# Designing a nanobody against a DsrE family protein

The target was a DsrE family protein from Lactobacillaceae: METKILLHVDQLDRIGEMTSNLTNLLNYRANHPDDHLAVIVVLNGDAIMATLTPSFREQVATFLQAPDVAFHACHNSLNSHGINPNQLQSGVEVVEAGVVDLAIQQDRGFRYIKP

The starting nanobody, numbered sequentially along its chain, was: QVQLQESGGGLVQAGGSLRLSCAASGRPLSELLNGWFRKAPGKEREFVAAIFEDDDDTYYADSVKGRFAFSRDNAKNTVYLQMNSLKPEDTAVYYCVAIVLTPDDSGTLKVDYYWGQGTQVTVSS

In silico complex, binder last:
């Protein structure tokens, strides 16, 4: 079975739930080796502030060791918070507009979950 | 646990200045993400400015960039928001916030918010 999950986080106080969800999804995948599970996390809104925090950067680096896990940061949200895209950690992809990326990924079969 | 107390709000004419203060207790602000958010009537709460732990790098919403300056005094465990060239659109309740992201034993990030009570800023035309 192939399952594609799109986690959308636009509030800082939902970062914890997102990391819990992603941990659970990766544990599920490890326990079901015949299933294919891919996850994209899209960060926009005030959640973009987490991208520069040390704890978030360390946890994201750990998540990115797993295959088929991706983090997307909304460029418009980075701009509205004064964050230069060059300050983002390696492996986080910048997308022009988070809401457009959400639509594109859903057209590609990613199922929308807002933690 | 962190307790935050804002001060420095008030009434000012357009083009004027105010300096908001946020004094913290319980934890050094240098160990926390500190921010200012504001809430105007009929609008959602919005980001104004942030300063990150261990560093003096500051970040601003586009609407206040060049007019507002965020700073931290570690000796007083206090952050400041210097607000210059104020506009009527800056009228809002301003909230100081401290945000802590802590990994738990499972690696899940726990996010704790600590909010001040808010201070009213009113800019008359």
């Amino acid at each position: 079975m192939e399952t594609k999950i799109l986690l959308h986080v636009d509030q800082l106080d939902r970062i914890g739930e997102m990391t819990s969800n992603l941990t659970n999804l990766l544990n599920y995948r490890a326990n079901h080796p015949d299933d294919h599970l891919a996850v994209i996390v899209v960060l926009n809104g005030d959640a973009i502030m987490a991208t520069l925090t040390p704890s978030f950067r360390e946890q994201v680096a750990t998540f990115l060791q797993a295959p088929d896990v991706a983090f997307h940061a909304c460029h418009n949200s980075l701009n509205s918070h004064g964050i230069n895209p060059n300050q983002l950690q390696s492996g986080v992809e910048v997308v022009e507009a988070g809401v457009v990326d959400l639509a594109i990924q859903q057209d590609r079969g990613f199922r929308y979950i807002k933690p | 646990q962190v307790q935050l107390q804002e001060s420095g709000g008030g009434l000012v004419q357009a083009g004027g200045s105010l300096r908001l203060s946020c004094a913290a207790s319980g934890r050094p602000l240098s160990e926390l993400l500190n921010g200012w958010f504001r809430k105007a009537p009929g609008k959602e709460r919005e980001f104004v400015a942030a300063i990150f732990e261990d560093d003096d790098d500051t970040y601003y919403a586009d609407s206040v960039k060049g007019r507002f300056a965020f700073s931290r005094d570690n000796a007083k465990n206090t952050v400041y928001l210097q607000m210059n060239s104020l506009k009527p659109e800056d009228t809002a309740v301003y909230y100081c916030v401290a945000i802590v992201l802590t990994p738990d034993d499972s690696g899940t990030l726990k996010v704790d918010y600590y909010w001040g009570q808010g201070t009213q800023v009113t800019v008359s035309s």

All the structures and outcomes here came from a prediction model, and real binding may differ.

## Trial 1

We begin in the binder's CDR3, with isoleucine in place of Thr108 and phenylalanine in place of Tyr113. The threonine rested on the target's Ser20, while the tyrosine lay against target Leu12 and Asp13 and hydrogen-bonded to the Asp13 backbone.

Predicted binding was improved, and this became the reference, our best design so far. Both positions kept their partners, although the hydrogen bond disappeared. Less polar side chains may have suited these surfaces, but we cannot credit either mutation alone.

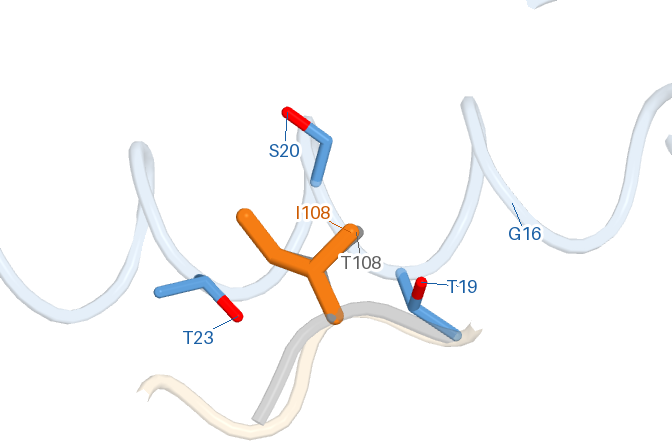
Isoleucine in place of Thr108 near target Thr19, Ser20 and Thr23, with the old side chain gray, the new one orange and target residues blue. The close-ups each come from a single predicted structure, whose polar contacts are dashed; the text counts only contacts that most of the models share.

## Trial 2

Next came histidine in place of Tyr59 in CDR2, and arginine in place of Val111 in CDR3. The tyrosine touched target Leu52, Ile83 and Gln87, hydrogen-bonding to the glutamine. The valine met target Ile15.

The calculation strongly disfavored the pair, and the reference stayed. The model could not place this binder reliably, so there were no new contacts to read. Either polar replacement might have disturbed a hydrophobic contact.

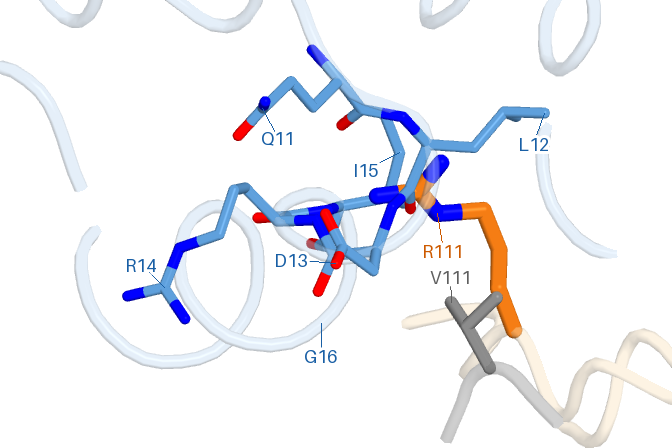
Arginine in place of Val111, overlaid on the earlier design's pose, near target Leu12, Asp13 and Ile15.

## Trial 3

What about tryptophan in place of Tyr59, the binder's ring against target Leu52, Ile83 and Gln87?

Computed binding went down sharply. Tryptophan kept Leu52 and a hydrogen bond to Gln87, but touched target Gly82 instead of Ile83. The binder's Phe52 also lost target Met49. The larger ring probably fitted poorly, and a hydrogen bond was not enough to compensate.

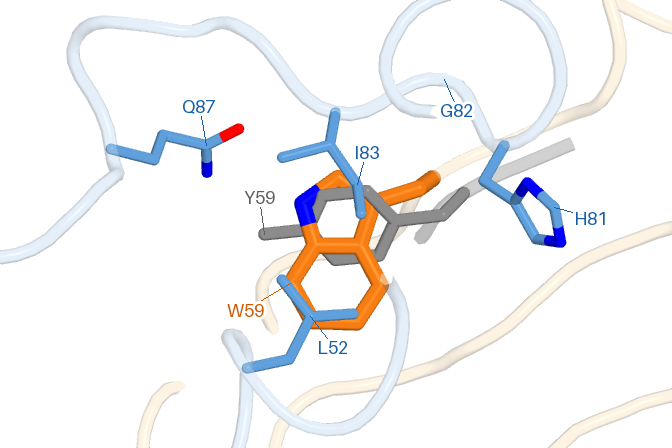
Tryptophan in place of Tyr59, with target Leu52, Gly82, Ile83 and Gln87.

## Trial 4

In CDR1, we had tryptophan in place of Leu33, which sat against the target's Met49.

This was predicted to diminish binding greatly. Tryptophan still reached Met49, but the binder's framework residue Phe37 lost target Asp46. Since Phe37 and Phe47 of the binder also gathered around that methionine, the extra bulk may have crowded a shared site.

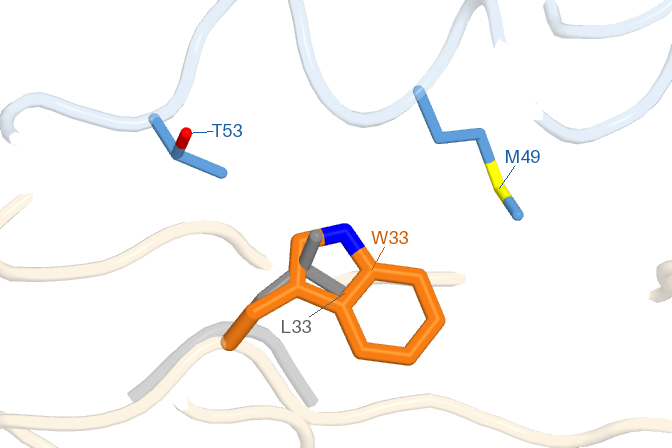
Tryptophan in place of Leu33, beside target Met49 and Thr53.

## Trial 5

Back in CDR3, the mutation was isoleucine in place of Leu101, whose backbone hydrogen-bonded to target Ser55.

The calculation favored it, giving us a new reference. The hydrogen bond remained, and the side chain now nestled against target Ala50 and Thr53. These two amino acids are the same size, so the likely explanation was shape: branching nearer the backbone brought nonpolar surface to where the target could meet it.

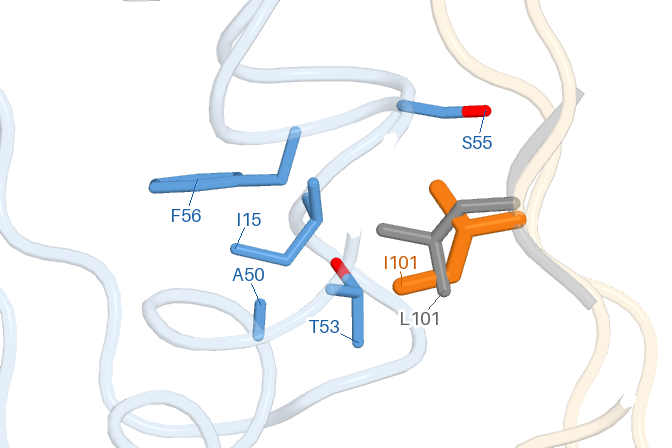
Isoleucine in place of Leu101, with target Ala50, Thr53 and Ser55.

## Trial 6

Now consider alanine in place of Val111, the CDR3 residue that leaned on target Ile15.

Predicted binding was reduced, so valine stayed. Alanine lost Ile15 and only grazed target Leu12 and Asp13. A lone methyl group was presumably too short to cover that hydrophobic spot.

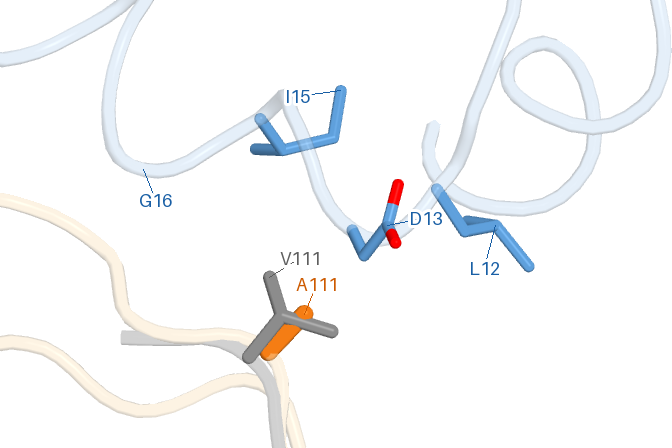
Alanine in place of Val111, near target Leu12, Asp13 and Ile15.

## Trial 7

This trial combined asparagine in place of Leu109 with tryptophan in place of Val111. Both original CDR3 residues touched target Ile15. The leucine also reached Thr19, Ser55, Phe56 and Gln59, and its backbone hydrogen-bonded to Thr19.

Computed binding fell steeply, and no dependable binding arrangement emerged. An amide in a largely hydrophobic hollow could have been costly, as could a big ring in a valine's space. We cannot separate the two.

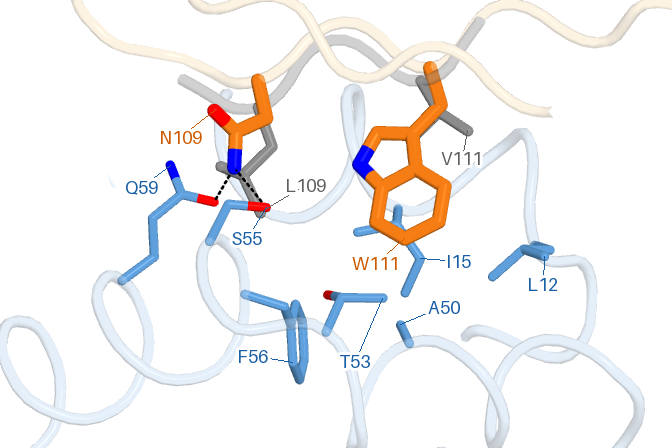
Asparagine in place of Leu109 and tryptophan in place of Val111, near target Ile15, Ser55, Phe56 and Gln59.

## Trial 8

Here we had valine in place of Ile108, which touched target Ser20, and leucine in place of Phe113, which covered target Leu12 and Asp13.

Predicted binding was essentially unchanged, and the reference stood. Valine met target Thr19, Ser20 and Thr23, while leucine kept the ring's partners. Elsewhere, binder Ile99 gained target Leu12, binder Phe52 lost Met49, and binder Leu109 lost Ile15. Smaller hydrophobic residues seemed acceptable, perhaps because gains and losses balanced.

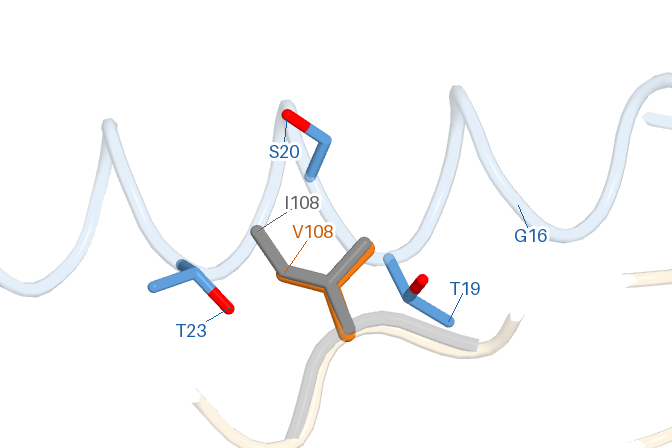
Valine in place of Ile108, with target Thr19, Ser20 and Thr23.

## Trial 9

Then came lysine in place of Val100 and arginine in place of Pro103, both in CDR3. The valine had no consistent contact with the target, and the proline just brushed target Ser55.

Together they were predicted to boost binding, and both entered the reference. Arginine lay along target Glu58 and Gln59, forming a salt bridge with the first and a hydrogen bond with the second. Lysine found no regular partner, and binder Phe52 lost Met49. The new charge pairing was a plausible cause, though arginine was never tested alone.

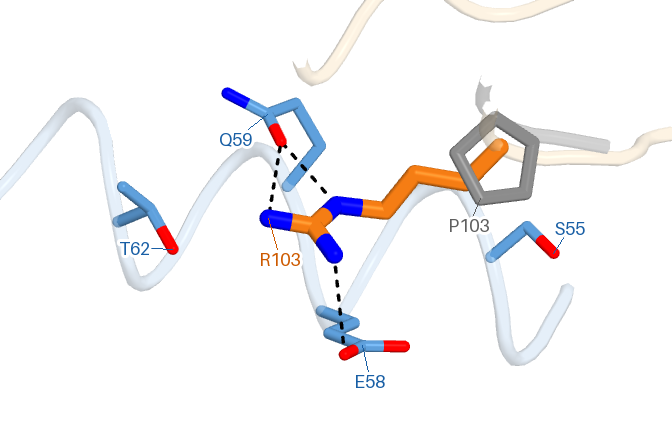
Arginine in place of Pro103, with target Ser55, Glu58 and Gln59.

## Trial 10

The next pair was histidine in place of Ile108, on target Ser20, and phenylalanine in place of Leu109, in the hollow lined by target Ile15, Thr19, Ser55, Phe56 and Gln59.

Predicted binding was greatly reduced. Histidine kept Ser20, but phenylalanine lost Ile15 and Thr19, including the backbone hydrogen bond. The binder's Arg103 also came away from target Glu58, breaking the salt bridge. Perhaps the rigid ring displaced the loop, although histidine may have contributed.

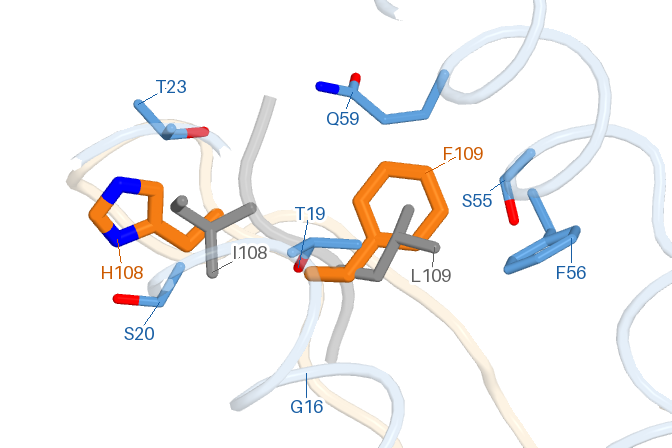
Phenylalanine in place of Leu109 and histidine in place of Ile108, near target Thr19, Ser20, Phe56 and Gln59.

## Trial 11

Now take leucine in place of Ile99, a CDR3 residue in only glancing contact with target Leu12.

The calculation disfavored it. Leucine touched Leu12 just as lightly, but the binder's Phe113 lost target Asp13. The effect may have been indirect, with isoleucine's shape helping to position the other end of the loop.

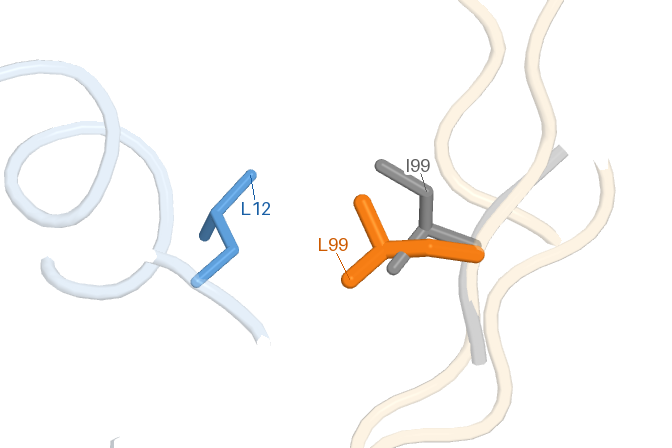
Leucine in place of Ile99, near target Leu12.

## Trial 12

Over in CDR2, we had glutamate in place of Asp54, which made no lasting contact with the target.

Computed binding held about level, and the mutation was not kept. Glutamate found no partner either, though binder Phe52 regained target Met49. Lengthening an acidic side chain away from the interface apparently mattered little.

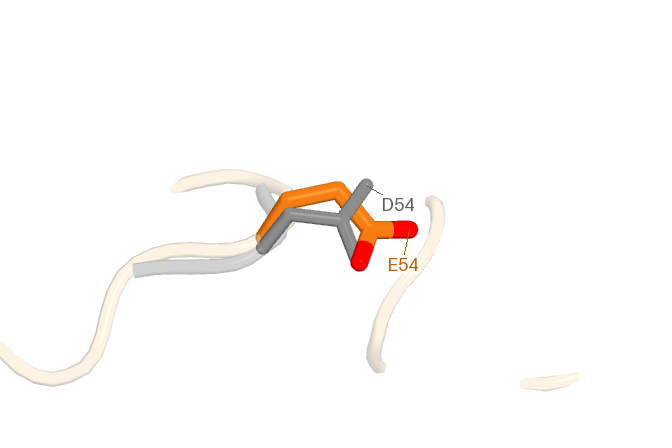
Glutamate in place of Asp54, with no target residue close enough to be drawn.

## Trial 13

Glutamate in place of Asp54 returned, this time with valine in place of Phe52. That CDR2 ring lay on the target's Leu52 and Thr53, while the aspartate had no partner.

Again, predicted binding hardly moved, and the reference stayed. Valine kept only target Leu52, but binder Leu33 picked up Thr53 and binder Ile99 gained Leu12. Those contacts may have made up for the missing ring.

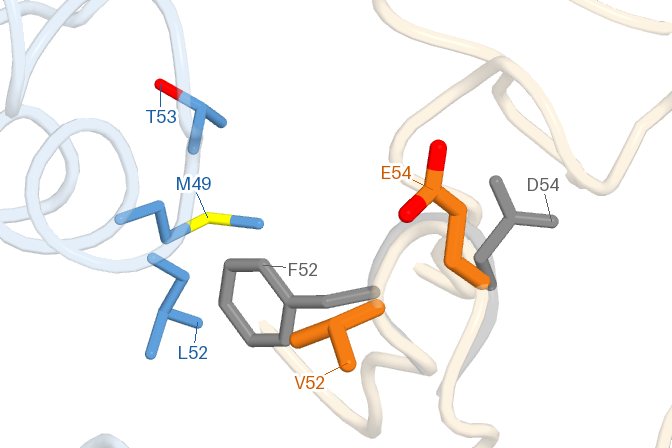
Valine in place of Phe52 and glutamate in place of Asp54, with target Met49, Leu52 and Thr53.

## Trial 14

This trial paired glutamine in place of Leu33, the binder's contact with target Met49, and tyrosine in place of Phe113, its contact with target Leu12 and Asp13.

Computed binding went down. Glutamine merely skimmed target Met49 and Thr53. Tyrosine kept only Leu12, without recovering the starting design's hydrogen bond. Added polarity at either position could have been responsible.

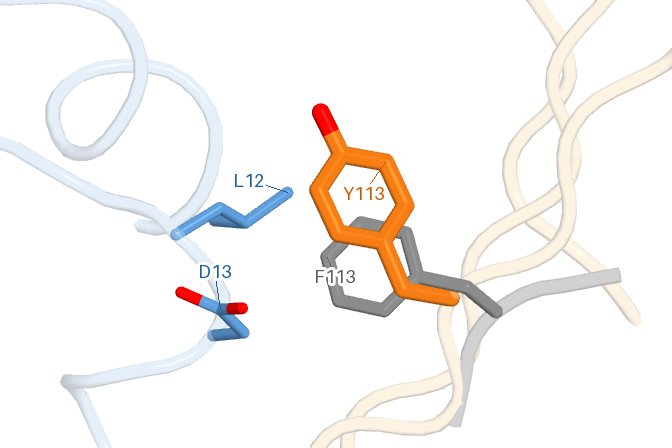
Tyrosine in place of Phe113, near target Leu12 and Asp13.

## Trial 15

Tyrosine in place of Phe113, over target Leu12 and Asp13, was then combined with leucine in place of Phe52, over target Leu52 and Thr53.

The pair was predicted to diminish binding. Tyrosine kept both partners, again without a hydrogen bond, while leucine lost Thr53. Valine had also lost Thr53 at little apparent cost, so that contact alone did not explain the result.

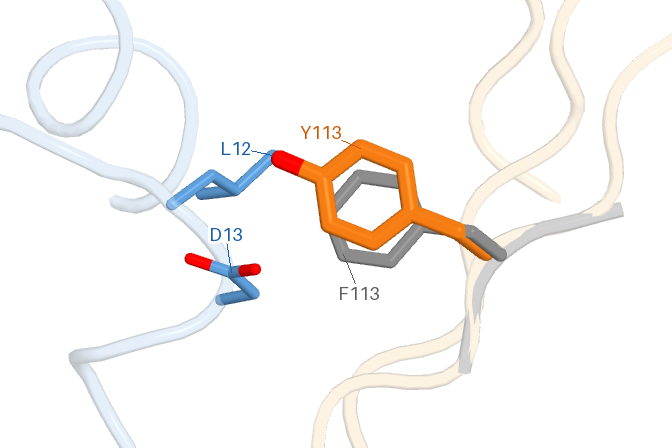
Tyrosine in place of Phe113, beside target Leu12 and Asp13.

## Trial 16

What about valine in place of Ile108 by itself, where the isoleucine touched target Ser20?

The calculation was roughly indifferent, and isoleucine stayed. Valine kept Ser20, and binder Phe52 regained target Met49. Either branched hydrophobic side chain seemed sufficient here.

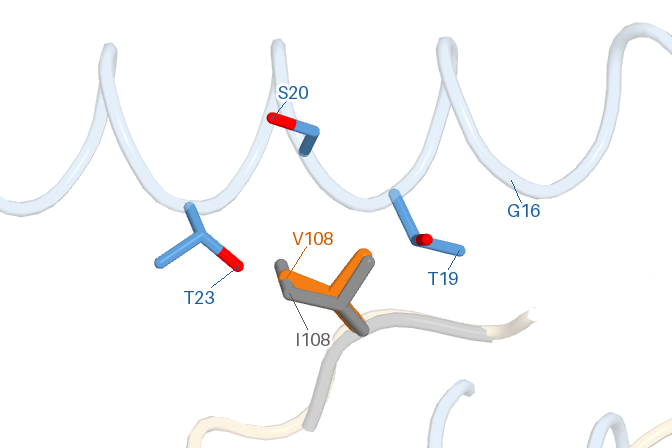
Valine in place of Ile108, near target Thr19, Ser20 and Thr23.

## Trial 17

Here the mutations were phenylalanine in place of Leu33, which touched target Met49, and leucine in place of Phe52, which touched target Leu52 and Thr53.

Predicted binding was reduced. The new ring reached Met49 and Thr53, the new leucine kept only target Leu52, and binder Phe37 lost Met49. As with tryptophan, a ring at position 33 may have crowded Phe37, but the second mutation left the cause uncertain.

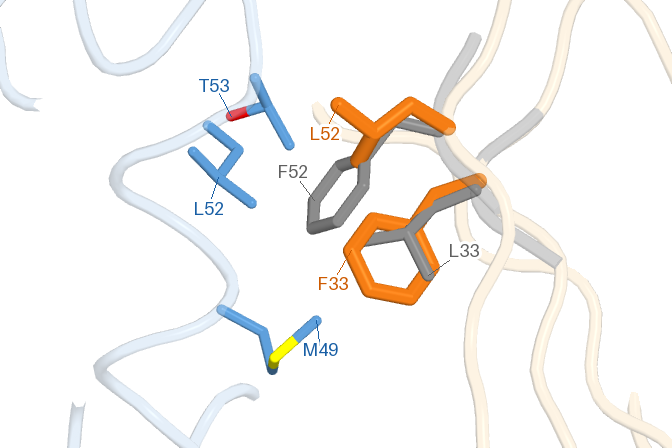
Phenylalanine in place of Leu33 and leucine in place of Phe52, with target Met49, Leu52 and Thr53.

## What this target wants from a binder

The best design was the reference from trial 9, carrying Lys100, Ile101, Arg103, Ile108 and Phe113. Its predicted binding was greatly improved over the start, and its interface was modelled with confidence.

Its sequence was: QVQLQESGGGLVQAGGSLRLSCAASGRPLSELLNGWFRKAPGKEREFVAAIFEDDDDTYYADSVKGRFAFSRDNAKNTVYLQMNSLKPEDTAVYYCVAIKITRDDSGILKVDFYWGQGTQVTVSS

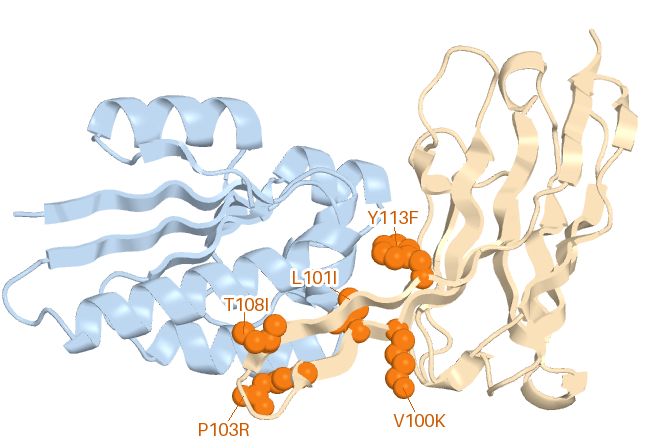
The whole final complex, with the target pale blue, the binder pale orange and the side chains that differ from the start as orange spheres.

So what did the predictions favor? On one side, they favored a closely fitted hydrophobic cluster: binder Leu33, Phe37 and Phe47 around target Met49, with binder Phe52 on target Leu52 and Thr53, though valine was tolerated there. Binder Tyr59 supplied a ring against target Leu52 and Ile83 and a hydrogen bond to Gln87, while the backbone of binder Tyr60 bonded to that of target Gly82.

In CDR3, they favored isoleucine at 101 against target Ala50 and Thr53, and leucine at 109 between target Ile15, Thr19 and Phe56, with both residues' backbone hydrogen bonds intact. The best design also had arginine at 103 to pair with target Glu58. Isoleucine or valine served at 108, and phenylalanine or apparently leucine at 113. Ile99 and Val111 were worth keeping despite their modest contacts.

The clearest things to avoid were tryptophan at binder positions 33 and 59, alanine at 111 and leucine at 99. With less certainty, because the mutations came in pairs, the predictions also discouraged polar or bulky replacements at 109 and 111, leucine at 52 and tyrosine at 113. Overall, the model preferred hydrophobic side chains of the right shape to ones that were simply larger.